The starting design was a 121-residue nanobody, modelled against a sequence from a heavy-metal cation transporting ATPase of the Bacillaceae. Residues are numbered sequentially along each chain, not by an antibody scheme.

Target: MKEMTIFIKEATSEQPVQTLETILMKMDGIERALVDIEDGEVKITYNENQLSQEQIFLRIKQSGMHPSDGGQ

Starting nanobody: QVQLVESGGGLVQPGGSLRLSCAASGIDFIILAMGWYRQAPGKQRELVARSASSGSIDYADSVKGRFTISRDNDKSTVYLQMNSLKPEDTAVYYCNIEWRLPGMGIILKSWGQGTQVTVSS

Here is the predicted structure of the unmutated complex.
Amino acid sequence: MKEMTIFIKEATSEQPVQTLETILMKMDGIERALVDIEDGEVKITYNENQLSQEQIFLRIKQSGMHPSDGGQ
Amino acid sequence: QVQLVESGGGLVQPGGSLRLSCAASGIDFIILAMGWYRQAPGKQRELVARSASSGSIDYADSVKGRFTISRDNDKSTVYLQMNSLKPEDTAVYYCNIEWRLPGMGIILKSWGQGTQVTVSS
Repeated sequence: MKEMTIFIKEATSEQPVQTLETILMKMDGIERALVDIEDGEVKITYNENQLSQEQIFLRIKQSGMHPSDGGQ
Repeated sequence: QVQLVESGGGLVQPGGSLRLSCAASGIDFIILAMGWYRQAPGKQRELVARSASSGSIDYADSVKGRFTISRDNDKSTVYLQMNSLKPEDTAVYYCNIEWRLPGMGIILKSWGQGTQVTVSS
């Protein structure tokens, strides 16, 4: 298992969080997601043998949200 | 959806005591953990104490033996008893809750507005 951190500007209210639930729960290899609703920080625990960070990032982006990496 | 109301901060002399409380209220939330973080000017927010609903309790090394976290689950309230206070304990103390909506797997973090604790002679 690995953890990735991204910031999703939309993930500060209930409706975008419900959208994330739907997206992430359909992806095999997602273990958990933790959302700080104050700033949209999302920590995702995933099985690196099933999913890459790029696949997760792309899937969220394709849903119409605006993820950014948490490199800073 | 979850509201946090903090109280108990203030100005105290070194060696003194304060008791912080934080009540969570709202509709349809499941508490996974409650706790306290603090942030001094120019520093990062740091964990002080965390009480998981599983029964697990964690303390920062700098407060062990002086601070005690406790919960009243019937009132969705967490407390921090702060004894033997030192000037380095001066900070804004934030209540934190980890929670989820029923039927959802995503875990949410929410923060209180913060309460100032100042320890000075």

The nanobody leaned on CDR3. Its I107 and K109 made backbone hydrogen bonds with target A33, V35 and I37, like an added strand in a sheet, and K109 formed a salt bridge with target D36. Binder I106 and L108 nestled between that strand and a helix, against target V17, L20, E21 and V35. Binder L101 and M104 rested on the helix, while framework W111 reached target D36 and E38. All structures and binding effects here were computed, and none was measured.

The first variant, I106Y/K109R, sharply lowered predicted affinity, and no reliable binding mode emerged. Tyrosine may have been too bulky for the space I106 filled beside target L20 and V35. Arginine kept the charge facing target D36, but its effect could not be separated out.

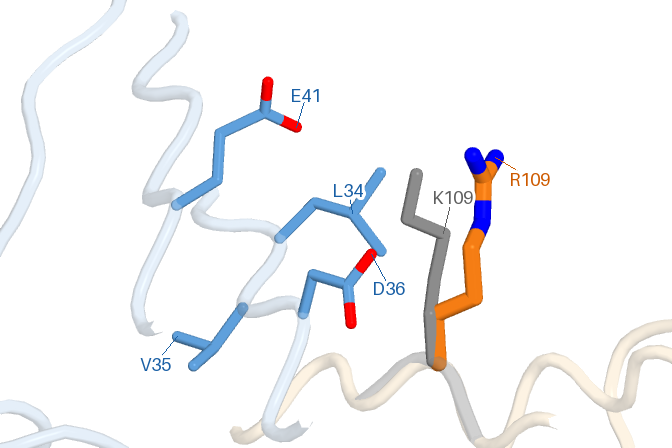
K109R laid onto the parent's pose near target L34, V35 and D36, with the old side chain gray, the new one orange and target residues blue. The close-ups each come from a single predicted structure, whose polar contacts are dashed; some don't hold up in repeat predictions, and the text doesn't count them.

M104L/I106L was predicted to be strongly deleterious, again without a dependable pose. Both changes preserved hydrophobic character, so shape may have mattered, either where M104 lay over target Q18 and E21 or where I106 met the strand.

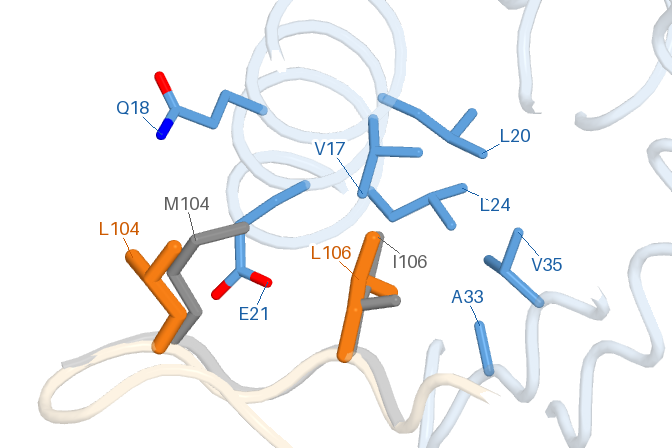
M104L and I106L near target V17, Q18, L20, E21 and V35.

With M104R/I106V, predicted affinity fell steeply and the placement became uncertain. Arginine could in principle pair with target E21, but any such benefit failed to show alongside a valine that shortened the side chain at 106.

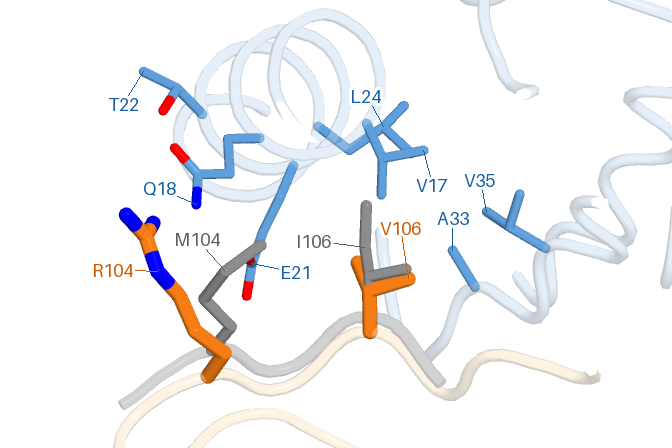
M104R and I106V near target Q18, E21 and V35.

L101I/L108Y also brought a large predicted loss, with no trustworthy complex. The leucines had touched target E14 and V17/V35, respectively. An aromatic ring at 108 might have crowded the gap between helix and strand.

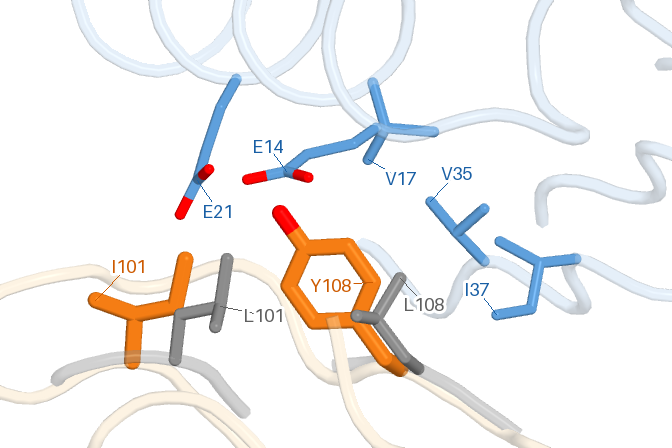
L101I and L108Y near target E14, V17 and V35.

I107F/L108P was predicted to be highly deleterious, and its pose was unresolved. I107 had paired with the backbone of target A33 and V35. Proline lacks an amide hydrogen and fits strands poorly, so placing it next door plausibly disturbed that pairing.

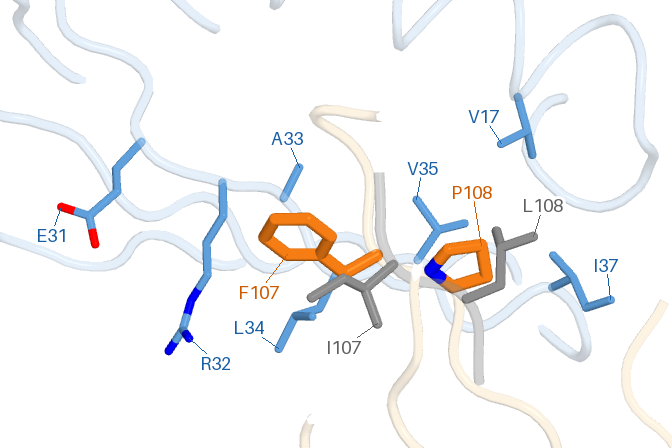
I107F and L108P near target V17, A33, L34 and V35.

G103S/S110T was predicted to be neutral. Before and after, binder position 103 only grazed target E21 and position 110 only brushed target I37, consistent with small changes being tolerated at the rim. The starting design remained the parent.

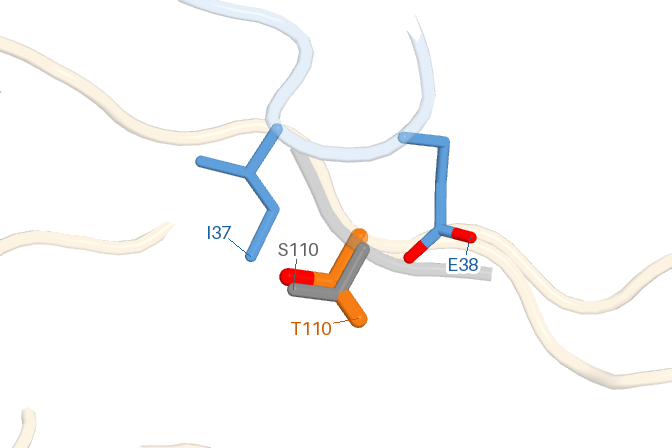
S110T beside target I37 and E38.

Predicted affinity dropped sharply with G105P/K109R, which could not be placed reliably. The backbone of G105 had hydrogen-bonded to target E21, and proline cannot donate such a bond. K109R had now appeared in two poor variants, though never alone.

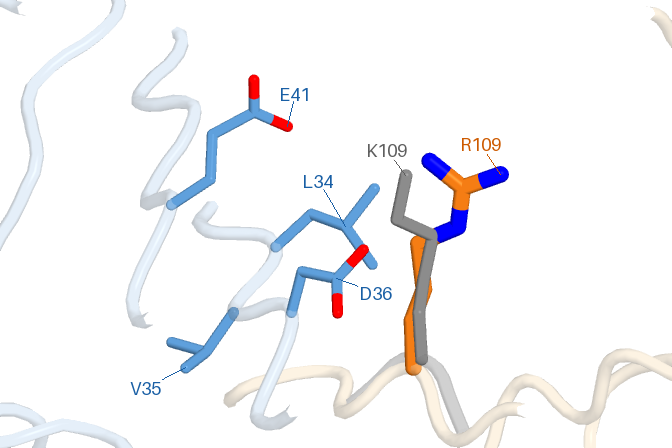
K109R beside target L34, V35 and D36.

L101R/K109F was predicted to be strongly deleterious. R101 traded contact with target E14 for Q18 and a salt bridge to E21, while F109 kept the strand pairing but gave up the bridge to D36. The binder's G105 also lost its hydrogen bond to target E21, and its I106 shifted from target L20 to L24. The new charge pair may have come at the cost of the loop's fit.

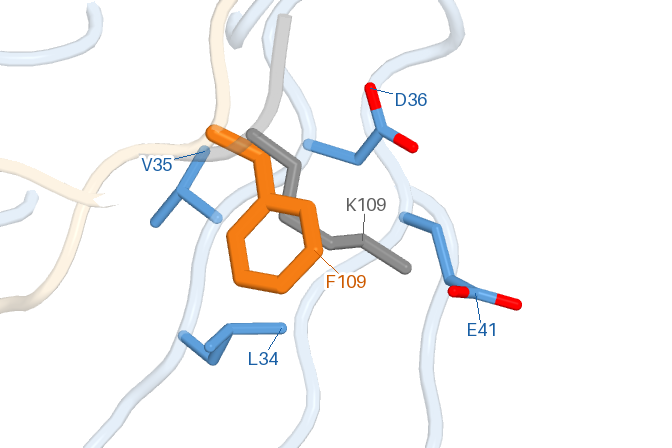
K109F beside target L34, V35 and D36.

W99Y/G105K raised predicted affinity and became the parent. K105 kept the backbone bond to target E21 and added contact with M25, whose flexible, nonpolar side chain can lie against lysine's hydrocarbon stem. Y99 faintly touched target I37, where tryptophan had made no lasting contact. The added reach toward M25 is a plausible explanation, though neither change was tested alone.

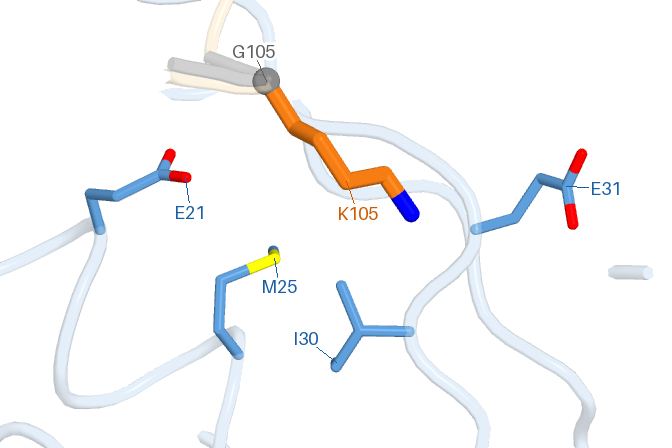
G105K near target E21 and M25.

I106S/L108S caused a steep fall in predicted affinity and left no credible pose. In the parent, these side chains together covered target V17, L20, A33 and V35. Small, polar serines would probably leave that hydrophobic patch unfilled.

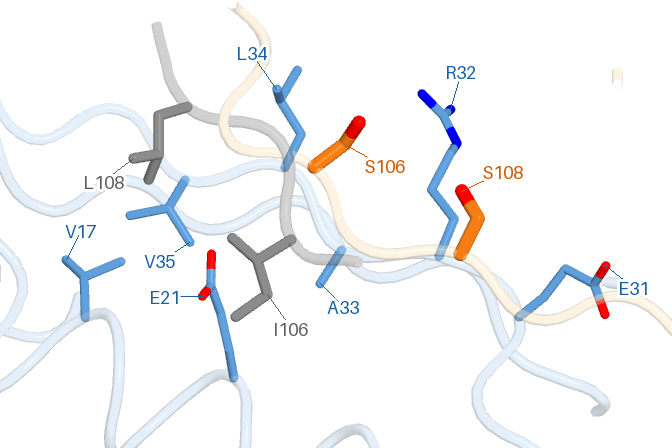
I106S and L108S near target V17, A33 and V35.

K105Q/L108V was predicted to be beneficial and was carried forward. Glutamine preserved both the backbone bond to target E21 and the contact with M25, suggesting that position 105 did not need a positive charge. V108 touched target I37 in place of V17 and V35. Valine's preference for strands may have helped this stretch hold its shape.

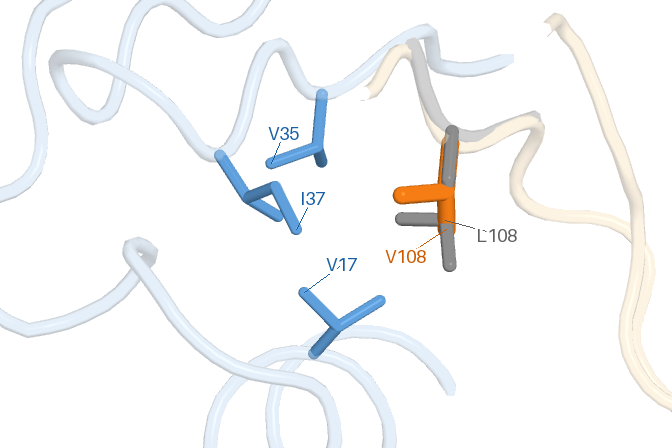
L108V near target V17, V35 and I37.

Predicted affinity fell with M104E/I106L. E104 lost methionine's contacts with target V17 and Q18 and put a negative charge beside target E21, a likely source of repulsion. L106 retained most of isoleucine's contacts but missed target L20, and binder L101 came away from target E14.

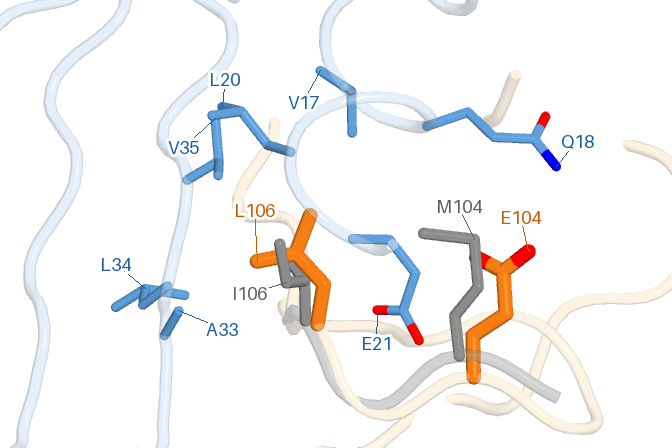
M104E and I106L near target V17, Q18, L20 and E21.

L101M/K109Y was predicted to be deleterious. M101 added contact with target V17, and Y109 added target L34 while preserving the strand pairing, so the contacts did not explain the loss. Lysine's charge may have suited the acidic surroundings, although this parent showed no salt bridge to target D36.

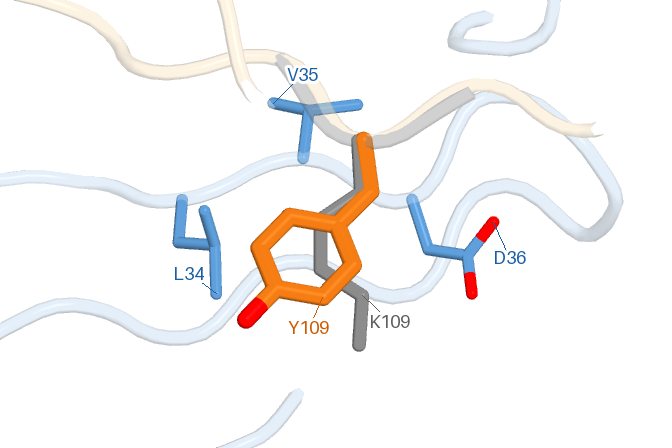
K109Y beside target L34, V35 and D36.

For I106N/V108F, predicted affinity plunged and the binding mode was uncertain. Asparagine brought a polar amide to the hydrophobic patch I106 had covered, and phenylalanine put a large ring where valine had met target I37. Either could have spoiled the fit.

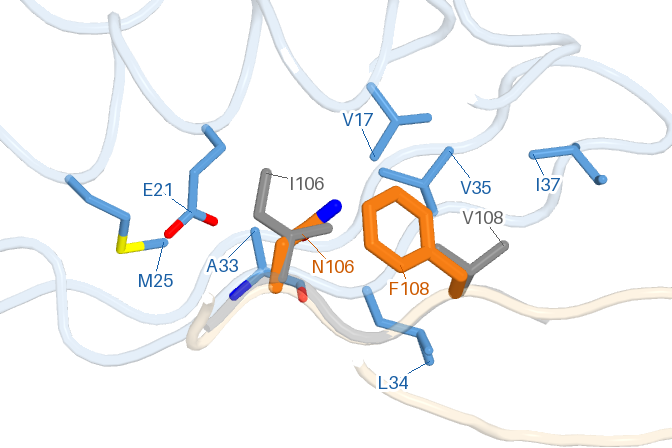
I106N and V108F laid onto the parent's pose near target V17, A33, V35 and I37.

I107D/K109V was predicted to be severely deleterious, even though both positions kept their backbone bonds. D107 lost isoleucine's contact with target L34, which V109 picked up, and binder I106 lost target V17. Adding an acid and removing a lysine probably also suited this acidic surface poorly.

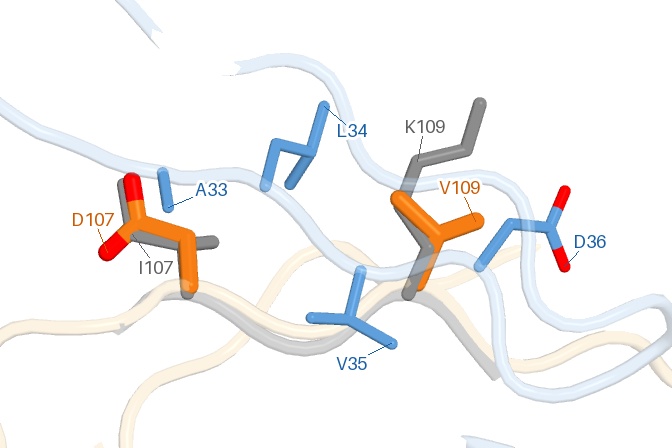
I107D and K109V along target A33, L34, V35 and D36.

L101W/S110R left predicted affinity about unchanged, and the parent was retained. W101 added contact with target V17, and R110 formed a salt bridge with target E14. Meanwhile, binder M104 and I106 lost target V17, and I106 also lost V35. Gains at the edge may have been offset by a looser center.

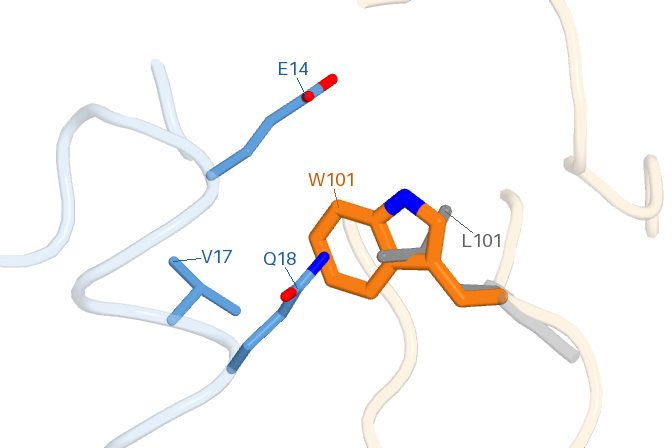
L101W near target E14, V17 and Q18.

Predicted affinity rose with L32E/M104I, which became the parent. Binder position 32, in CDR1, had no persistent target contact with either residue. I104 kept only the contact with target E21, while binder V108 gained target V17. A more compact residue at 104 may have let the loop settle, but the contacts did not clearly account for the gain.

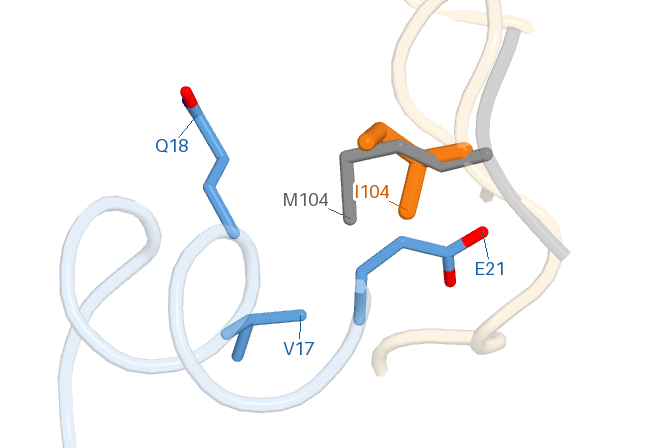
M104I near target V17, Q18 and E21.

G103R/I106L was predicted to be strongly deleterious. R103 found no stable partner, and L106 lost target V17 and the backbone bond to E21. Binder L101 and Q105 also parted from target E14 and M25, despite new backbone bonds from the binder's N-terminus to E14. Every variant carrying I106L had a lower predicted affinity, which suggests that isoleucine's branching fitted this site better.

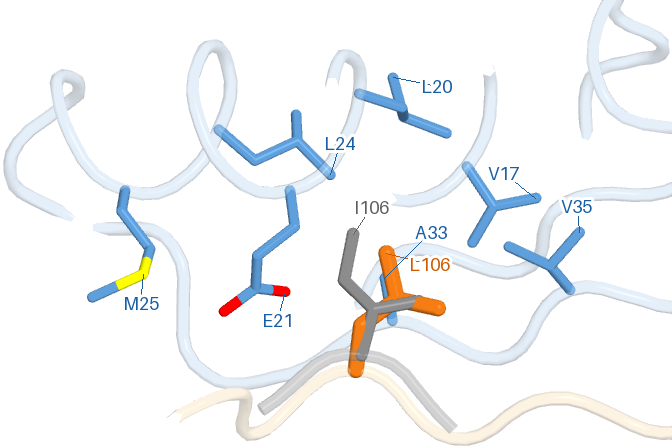
I106L near target V17, L20, E21 and V35.

The best design overall was therefore L32E/W99Y/M104I/G105Q/L108V. Its predicted affinity was far above that of the start, and its interface was modelled with confidence.

Final nanobody: QVQLVESGGGLVQPGGSLRLSCAASGIDFIIEAMGWYRQAPGKQRELVARSASSGSIDYADSVKGRFTISRDNDKSTVYLQMNSLKPEDTAVYYCNIEYRLPGIQIIVKSWGQGTQVTVSS

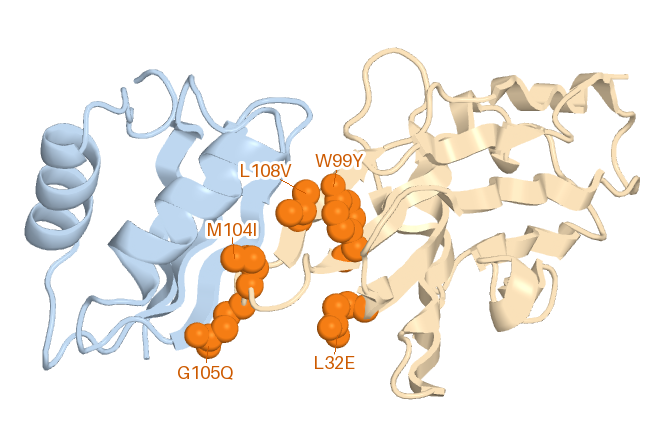
The final complex, with the target pale blue, the binder pale orange and the side chains that differ from the start as orange spheres.

For this target, the predictions favored a CDR3 that pairs through binder positions 107 and 109 with the backbone of target A33, V35 and I37, while filling the hydrophobic space beside the helix. They favored isoleucine at 106 against target V17, L20, A33 and V35, isoleucine at 107 over target L34, compact valine at 108, and lysine at 109 near target D36. Along the helix, they favored leucine at 101, isoleucine at 104, and a residue such as glutamine at 105 that reaches target M25 while its backbone bonds to E21. Around the edge of the final model, binder Y99 hydrogen-bonded to target E14, W111 did so to target D36, and framework R45 formed a salt bridge with target E38.

Since every change came in a pair, the warnings are inferences too. The predictions disfavored variants with proline at 105 or 108, an aromatic ring or serine at 108, acids at 104 or 107, and any of the replacements tried at 106 or 109. New salt bridges at the rim brought no predicted gain when the central fit shifted with them.